The target is an aminomethyltransferase from the Terrabacteria group, an enzyme of the glycine cleavage system. The site is a patch of beta strands and neighbouring loops, with both hydrophobic and polar side chains. Facing it is a helical minibinder of 94 residues.

The target sequence, possibly a single domain of the enzyme: MVVGLQGLGRRAARHGYPVVGGTAADAPTVGHVTSGAPSPTLGYPVAMAYVTPEVSGVGTELAVDVRGRREPVRVVALPFYRRPDKG

The starting binder: SKKLSKRQLDMLKLELGFFYYLVKLMDKKAAKTFAKLADKAISDAKKGKSLKDIMKDAKKFYQKTAKDYIKKNGIKNEDVDDVDMNEKDIEKMP

In silico complex, binder last:
């Protein structure tokens, strides 16, 4: 499933970085990052990722493996995109 | 020959919408320009333009918008070159 990730640390995730079940060294791989960027307005990095359905719930705390460092992230809703309309 | 499936196009739209939201948070006027870029990107993808080239343009727009926002707001020690947009996963989709 495709989800959004809010970074709880400072480093933006890159395409292909593993998503793991938590920061523990034995946490299982549950997906991978597809895109990432820093957001100067939010003050934290954000990403999109494929993850298994079991961990796709909004608010789920996971991690991204950044060259052996497990950077904490939280699942956020997609789409949080909202096109301007008169609605 | 390089026609994207409906699933690939839907994922491309989701990708561009994700970055549209982030641009909108920085600059609402820039977001309107990005939306036009995104519409052209989807049209170009349907005509066979490579996703790598399309996402390169979107990435550059995001980076410029972020750099302008950082400069305007006096933010220091922010690295906004670390932007990575999905093209490879979309290309692999059935």
């Amino acid at each position: 499933m495709v989800v959004g990730l809010q970074g709880l640390g400072r480093r933006a995730a890159r395409h292909g970085y593993p998503v793991v079940g938590g920061t523990a060294a034995d946490a299982p791989t549950v997906g991978h990052v597809t895109s990432g960027a820093p957001s100067p307005t939010l003050g934290y990095p954000v990403a999109m990722a494929y993850v298994t359905p079991e961990v796709s719930g909004v608010g789920t705390e996971l991690a991204v493996d950044v060259r052996g460092r497990r950077e904490p992230v939280r699942v956020v809703a997609l789409p949080f995109y909202r096109r301007p309309d008169k609605g | 020959s390089k026609k994207l499936s409906k699933r690939q196009l839907d994922m491309l739209k989701l990708e561009l919408g994700f970055f549209y939201y982030l641009v909108k948070l920085m600059d609402k006027k820039a977001a309107k320009t990005f939306a036009k870029l995104a519409d052209k990107a989807i049209s170009d993808a349907k005509k066979g333009k490579s996703l790598k080239d399309i996402m390169k343009d979107a990435k550059k727009f995001y980076q410029k918008t972020a750099k302008d926002y950082i400069k305007k707001n006096g933010i220091k020690n922010e690295d906004v070159d670390d932007v990575d947009m999905n093209e490879k996963d979309i290309e692999k989709m059935p």

Every structure and outcome here is computed, and none is measured at the bench. Each step makes its swaps on the best design so far, the incumbent.

## Step 1: L25I and Y69H

Do L25I and Y69H bring stronger binding? No, predicted binding about matches the start. Binder Ile25 keeps leucine's contacts with target Thr41 and Leu42, adding a backbone hydrogen bond to Thr41. Binder His69 still rests on target Pro40 and trades packing on Thr41 for a hydrogen bond. Similar chemistry seems to do a similar job, and neither swap is kept.

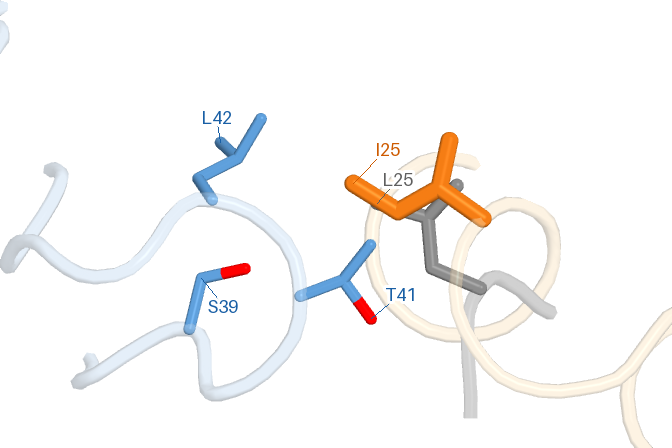
L25I beside target Ser39, Thr41 and Leu42, with the old side chain gray, the new one orange and the target blue. Throughout, dashed lines are the polar contacts of just the one model drawn; only those that persist from model to model count as bonds in the text.

## Step 2: G17Q and L25F

Do G17Q and L25F compromise recognition? No, modelled recognition is essentially unchanged. Binder Gln17 reaches target Pro79, where glycine only grazed Tyr81. Binder Phe25 keeps leucine's partners and adds target Phe80, Arg82 and Arg83. The wider footprint earns nothing, so the incumbent stays.

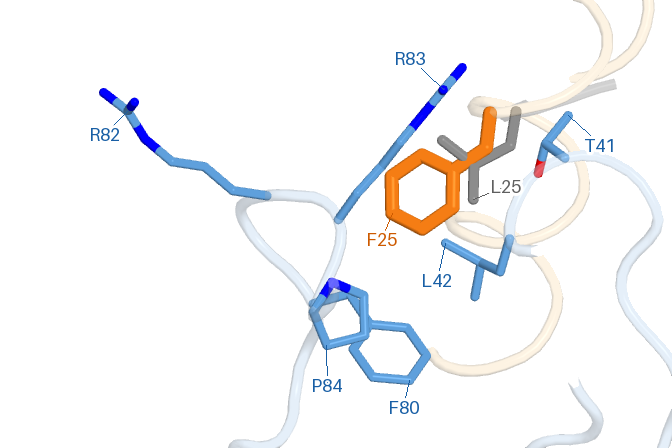
L25F among target Thr41, Leu42, Phe80, Arg82 and Arg83.

## Step 3: G17E and D82E

Can you make G17E and D82E without losing binding? Yes, binding is expected to hold steady. Binder Glu17, like glycine, hardly meets the target. Binder Glu82 leaves target Ala12 but retains the salt bridge to Arg14, suggesting that either acid can serve. The incumbent stays.

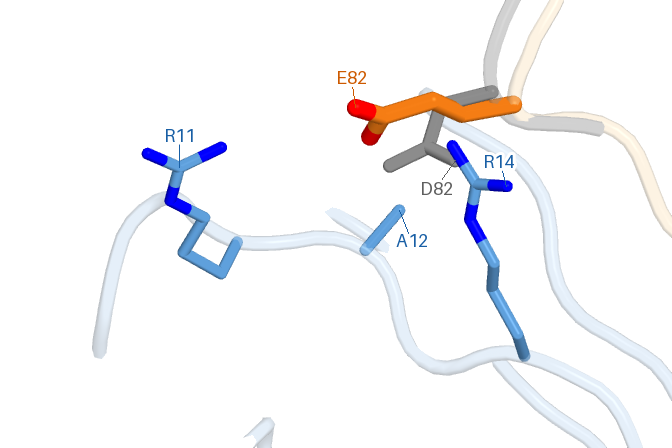
D82E near target Arg11, Ala12 and Arg14.

## Step 4: G17S and D89A

What do G17S and D89A do to affinity? They raise predicted affinity, and both carry forward. Binder Ser17 now sits against target Tyr81. Binder Ala89 touches only target Thr34, giving up aspartate's hydrogen bonds to His15 and His32 and its contact with Tyr50. Meanwhile, binder Met11 and Glu15 reach target Thr34. A smaller residue at 89 may let the first helix settle there, though either swap could be responsible.

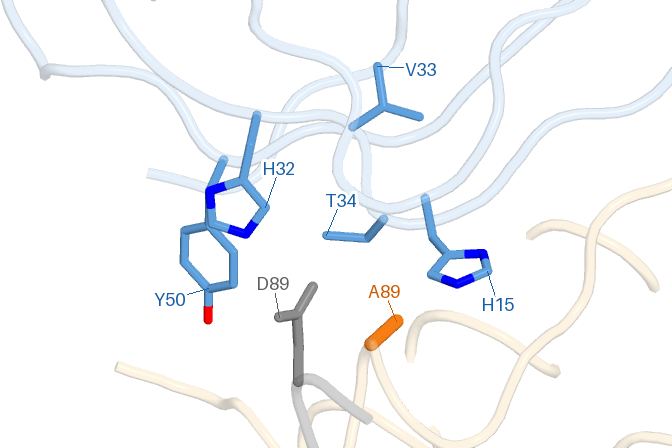
D89A beside target His15, His32, Thr34 and Tyr50.

## Step 5: E15F and M26H

How do E15F and M26H affect complex formation? It is predicted to be strongly disfavoured, so both are dropped. Binder Phe15 lies against target Thr34 and Met48 but cannot reproduce glutamate's hydrogen bonds to Thr34 and Ser35. Binder His26 keeps methionine's partners, adding target Ser39 and a bond to the Thr41 backbone. Depriving those hydroxyls at Thr34 and Ser35 of a partner plausibly outweighs the gains.

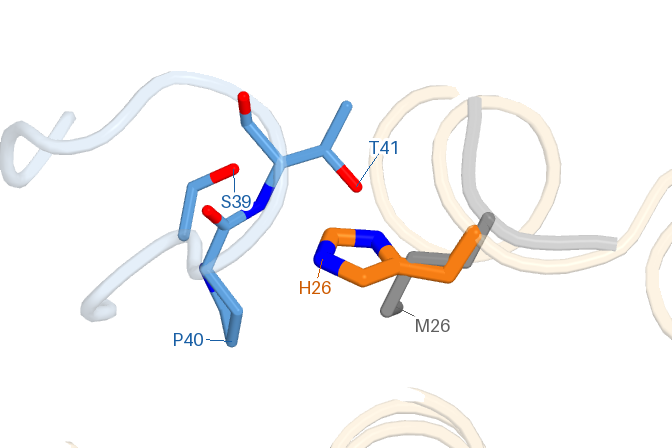
M26H against target Ser39, Pro40 and Thr41.

## Step 6: L22I and A35G

Do L22I and A35G strengthen binding? No, predicted binding weakens sharply, and the incumbent stays. Binder Ile22 keeps target Val46 and adds Ser39, while binder Gly35 gains a backbone hydrogen bond to target Arg83. However, binder Glu15 loses its bond to target Thr34. Both new residues suit helices less well than the old ones, which may contribute.

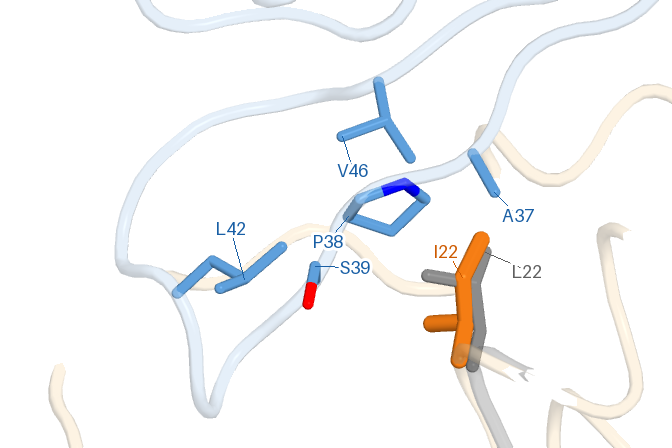
L22I near target Ser39, Leu42 and Val46.

## Step 7: Y20L and Y21F

Do Y20L and Y21F impair recognition? No, it is predicted to stay about level. Binder Leu20 loses tyrosine's contact with target Tyr81, while binder Phe21 still meets target Pro79. Neither the first ring nor the second's hydroxyl looks essential, but the swaps are not adopted.

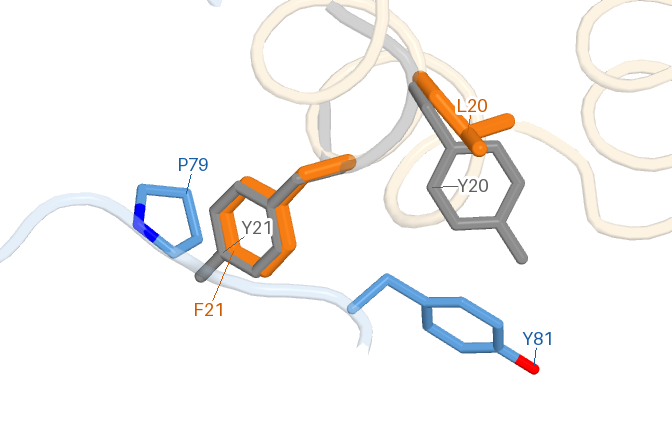
Y20L and Y21F near target Pro79 and Tyr81.

## Step 8: Y69Q and K88Y

Can you introduce Y69Q and K88Y and keep binding intact? No, binding is expected to fall steeply, so neither is kept. Binder Tyr69 covered target Pro40 and Thr41, whereas glutamine merely brushes Pro40. Binder position 88 makes little contact before or after. Rings pack well against proline, so losing that ring is the likelier cause.

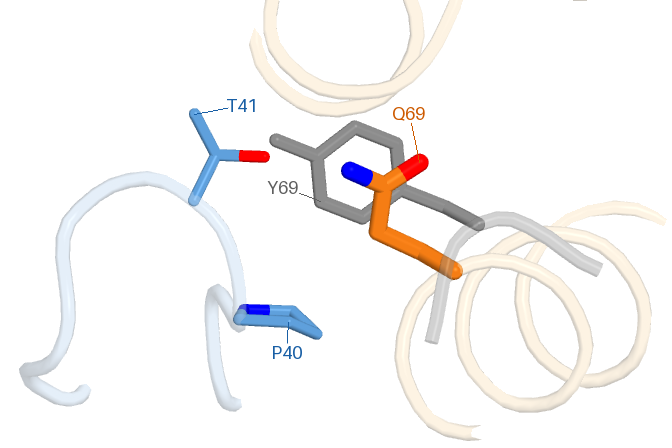
Y69Q beside target Pro40 and Thr41.

## Step 9: I42M and N86Y

What happens to affinity with I42M and N86Y? Predicted affinity drops a long way, and both are discarded. Binder position 42 has no lasting target contact in either form, and binder Tyr86 meets target His15 as asparagine did. The contacts do not explain this loss.

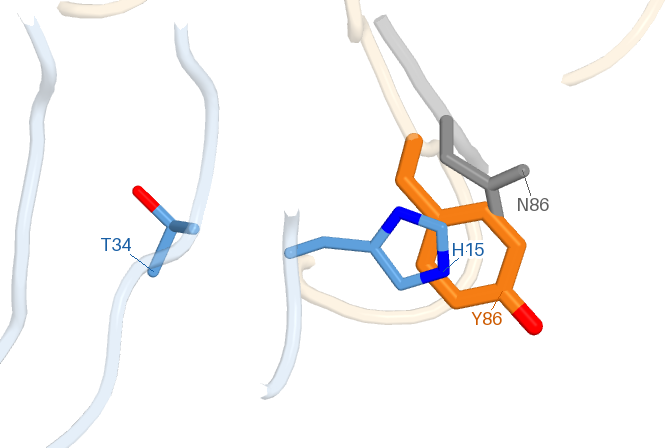
N86Y near target His15 and Thr34.

## Step 10: V80L and E91K

How does complex formation respond to V80L and E91K? It is predicted to be favoured, and both join the incumbent. Binder Leu80, like valine, only grazes target Pro38, and binder position 91 stays off the interface. The benefit may be indirect: binder Leu14 gains target Met48 and Leu78, and binder Asp81 gains a backbone hydrogen bond to target Arg14.

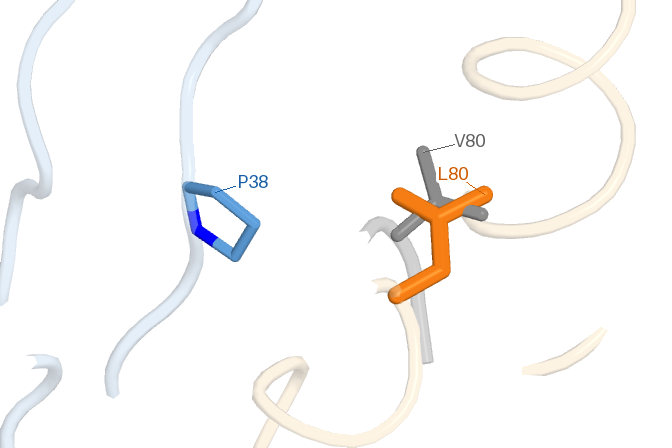
V80L beside target Pro38.

## Step 11: Y62H and D82Q

Do Y62H and D82Q tighten binding? No, modelled binding weakens, and neither is kept. Binder His62 loses tyrosine's packing on target Ala37 and its hydrogen bond to the Pro38 backbone. Binder Gln82, being neutral, forfeits the salt bridge to target Arg14. Shorter reach, lost charge or both could account for the drop.

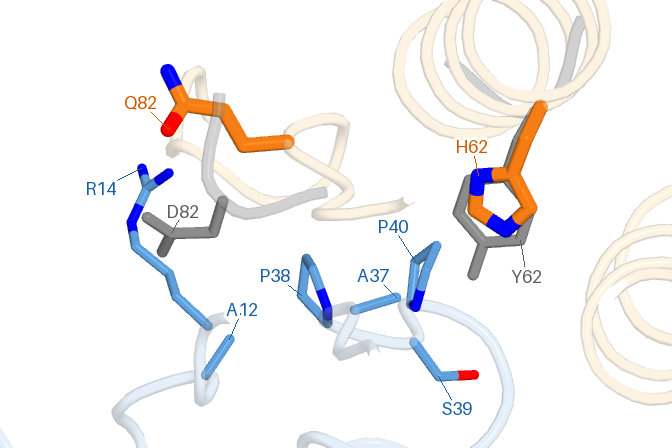
D82Q and Y62H near target Ala12, Arg14, Ala37 and Pro38.

## Step 12: Y21F and A89D

Do Y21F and A89D compromise recognition? Yes, predicted recognition suffers, so the incumbent stays. Binder position 21 has no stable contact either way. Binder Asp89 recovers its hydrogen bonds to target His15 and His32, but binder Met11 and Glu15 lose target Thr34. This mirrors step 4 and points toward alanine at 89, without isolating its effect.

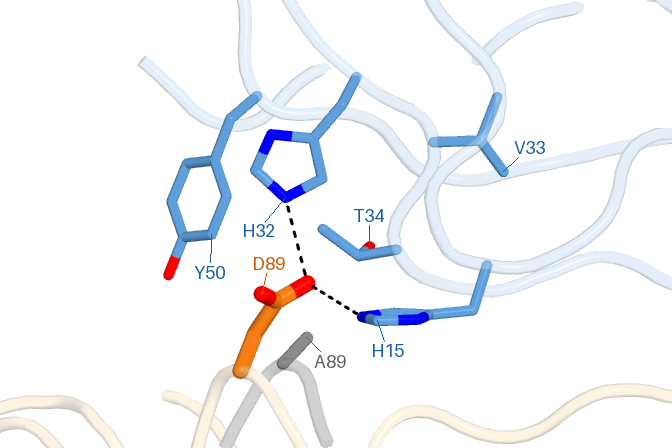
A89D beside target His15, His32, Thr34 and Tyr50.

## Step 13: L22I and D84G

Can L22I and D84G go in at no cost to binding? No, a large loss is predicted, and both are dropped. Binder Ile22 still touches target Val46. Binder Asp84 lay against target Arg14 and His15 and hydrogen-bonded to His15 and the Gly36 backbone, all of which glycine gives up. The loop probably loses an anchor, though L22I also featured in step 6's loss and may share the blame.

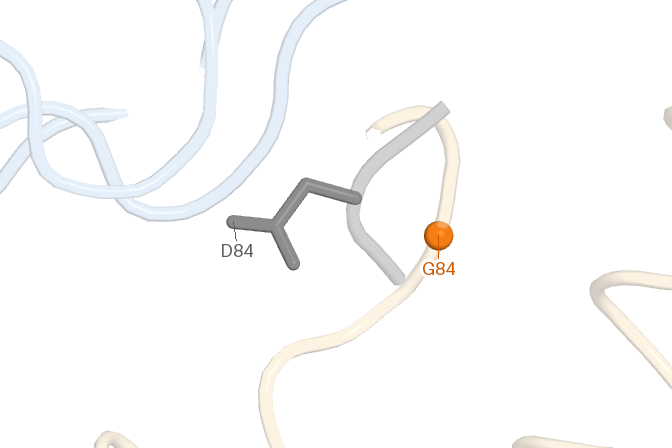
D84G with the old binder overlaid on the new pose, and no target residue near enough to draw.

## Step 14: Y21W and Y62L

What do Y21W and Y62L do to affinity? They reduce computed affinity, so neither carries forward. Binder Trp21 reaches target Leu42, Phe80 and Tyr81, where tyrosine had no firm hold. But binder Leu62 scarcely meets target Ala37 and loses the bond to Pro38, and binder Leu14 loses its packing. As in step 11, removing Tyr62 is a plausible cause.

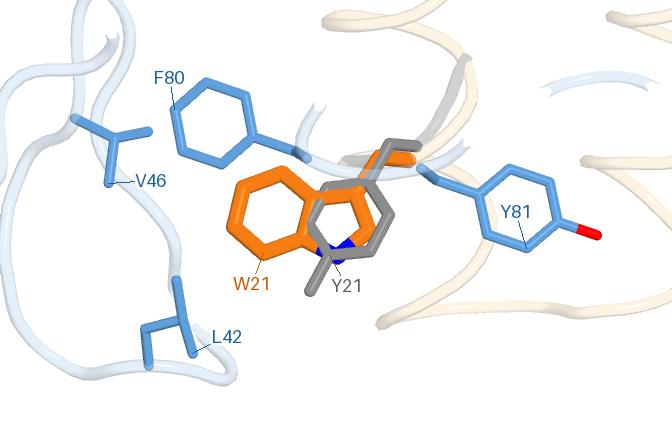
Y21W among target Leu42, Val46, Phe80 and Tyr81.

## Step 15: E15Y and D81F

What is the outlook for the complex with E15Y and D81F? Its formation is predicted to be heavily disfavoured, and the incumbent stays. Binder Tyr15 keeps a hydrogen bond to target Thr34 but loses the one to Ser35. Binder Phe81 touches target Pro40, giving up the backbone bond to Arg14. Together with step 5, this suggests that a bulky ring substitutes poorly for binder Glu15.

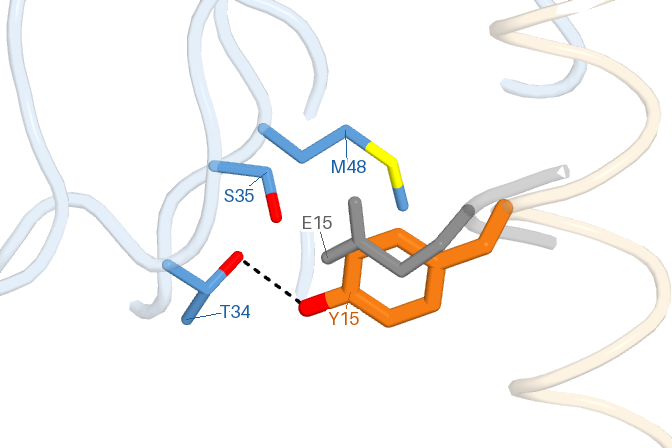
E15Y against target Thr34, Ser35 and Met48.

## Step 16: Y21F and K88F

Do Y21F and K88F bring stronger binding? No, predicted binding roughly matches the incumbent, which stays. Binder position 21 remains disengaged. Binder Phe88 keeps lysine's contact with target His15 and adds His32 and Thr34, while binder Met11 loses target Thr34, perhaps offsetting the gain.

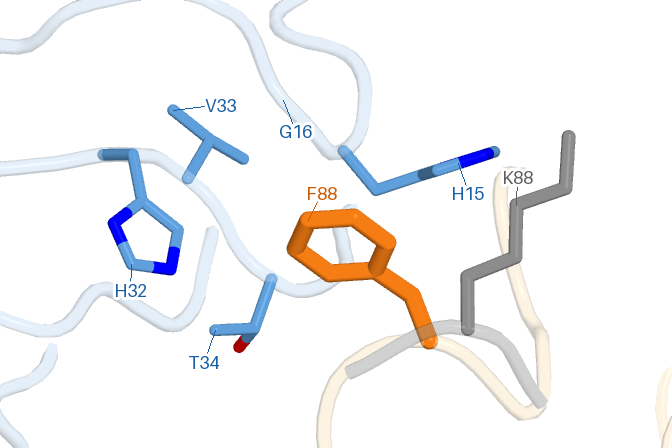
K88F beside target His15, His32 and Thr34.

## Step 17: R7K and A58G

Do R7K and A58G impair recognition? No, modelled recognition improves, and both are kept. Neither binder position holds a consistent target contact before or after, so the contacts offer no explanation.

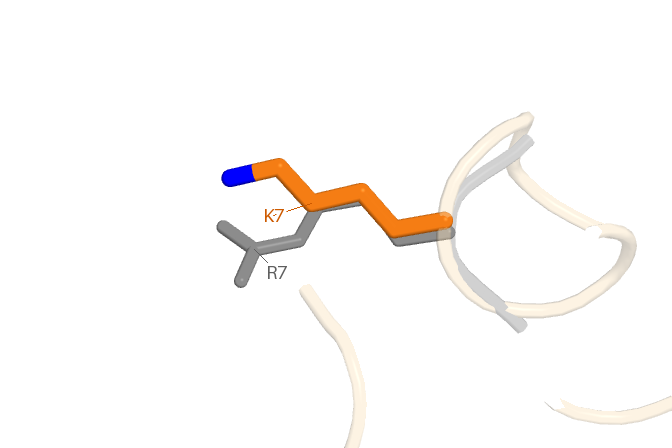
R7K, with no target residue near enough to draw.

## The resulting design

The best design comes from step 17 and carries R7K, G17S, A58G, V80L, D89A and E91K. It is predicted to bind far better than the start, with a confidently modelled interface.

Its sequence: SKKLSKKQLDMLKLELSFFYYLVKLMDKKAAKTFAKLADKAISDAKKGKSLKDIMKDGKKFYQKTAKDYIKKNGIKNEDLDDVDMNEKAIKKMP

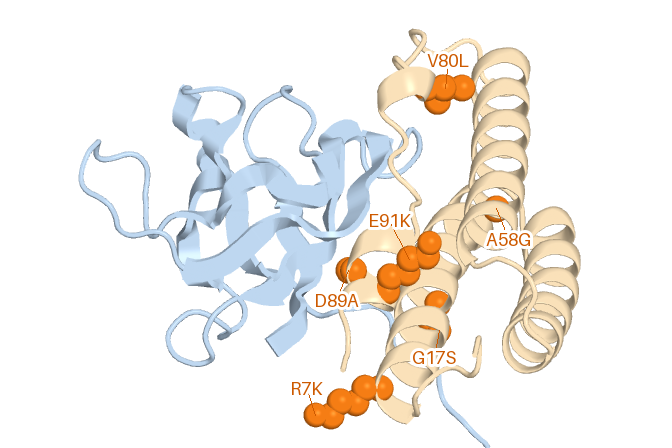
The whole final complex, with the target pale blue, the binder pale orange and side chains that differ from the start as orange spheres.

## What this target wants

The predictions favour a first helix with a hydrophobic face. Binder Met11, Leu14, Phe18 and Leu22 cover target Val2, Val46, Ala47, Met48 and Leu78, while binder Leu25 and Met26 meet the target's Pro40 to Leu42 loop. Amid this packing, binder Glu15 supplies a polar partner for target Thr34 and Ser35.

They also favour binder Tyr62 reaching the backbone of target Pro38, and a ring at binder position 69 against target Pro40. The preferred binder loop has an acid at 82, and Asp84 bonded to target His15 and Gly36. Just beyond it, a small binder Ala89 suits target Thr34.

Because the swaps come in pairs, these preferences are inferences. On that footing, avoid aromatics at binder position 15, isoleucine at 22, glycine at 84, and losing the tyrosine at 62 or the ring at 69. Extra contacts from larger side chains do not reliably improve predicted binding, while modest swaps at or beyond the edge of the interface sometimes do.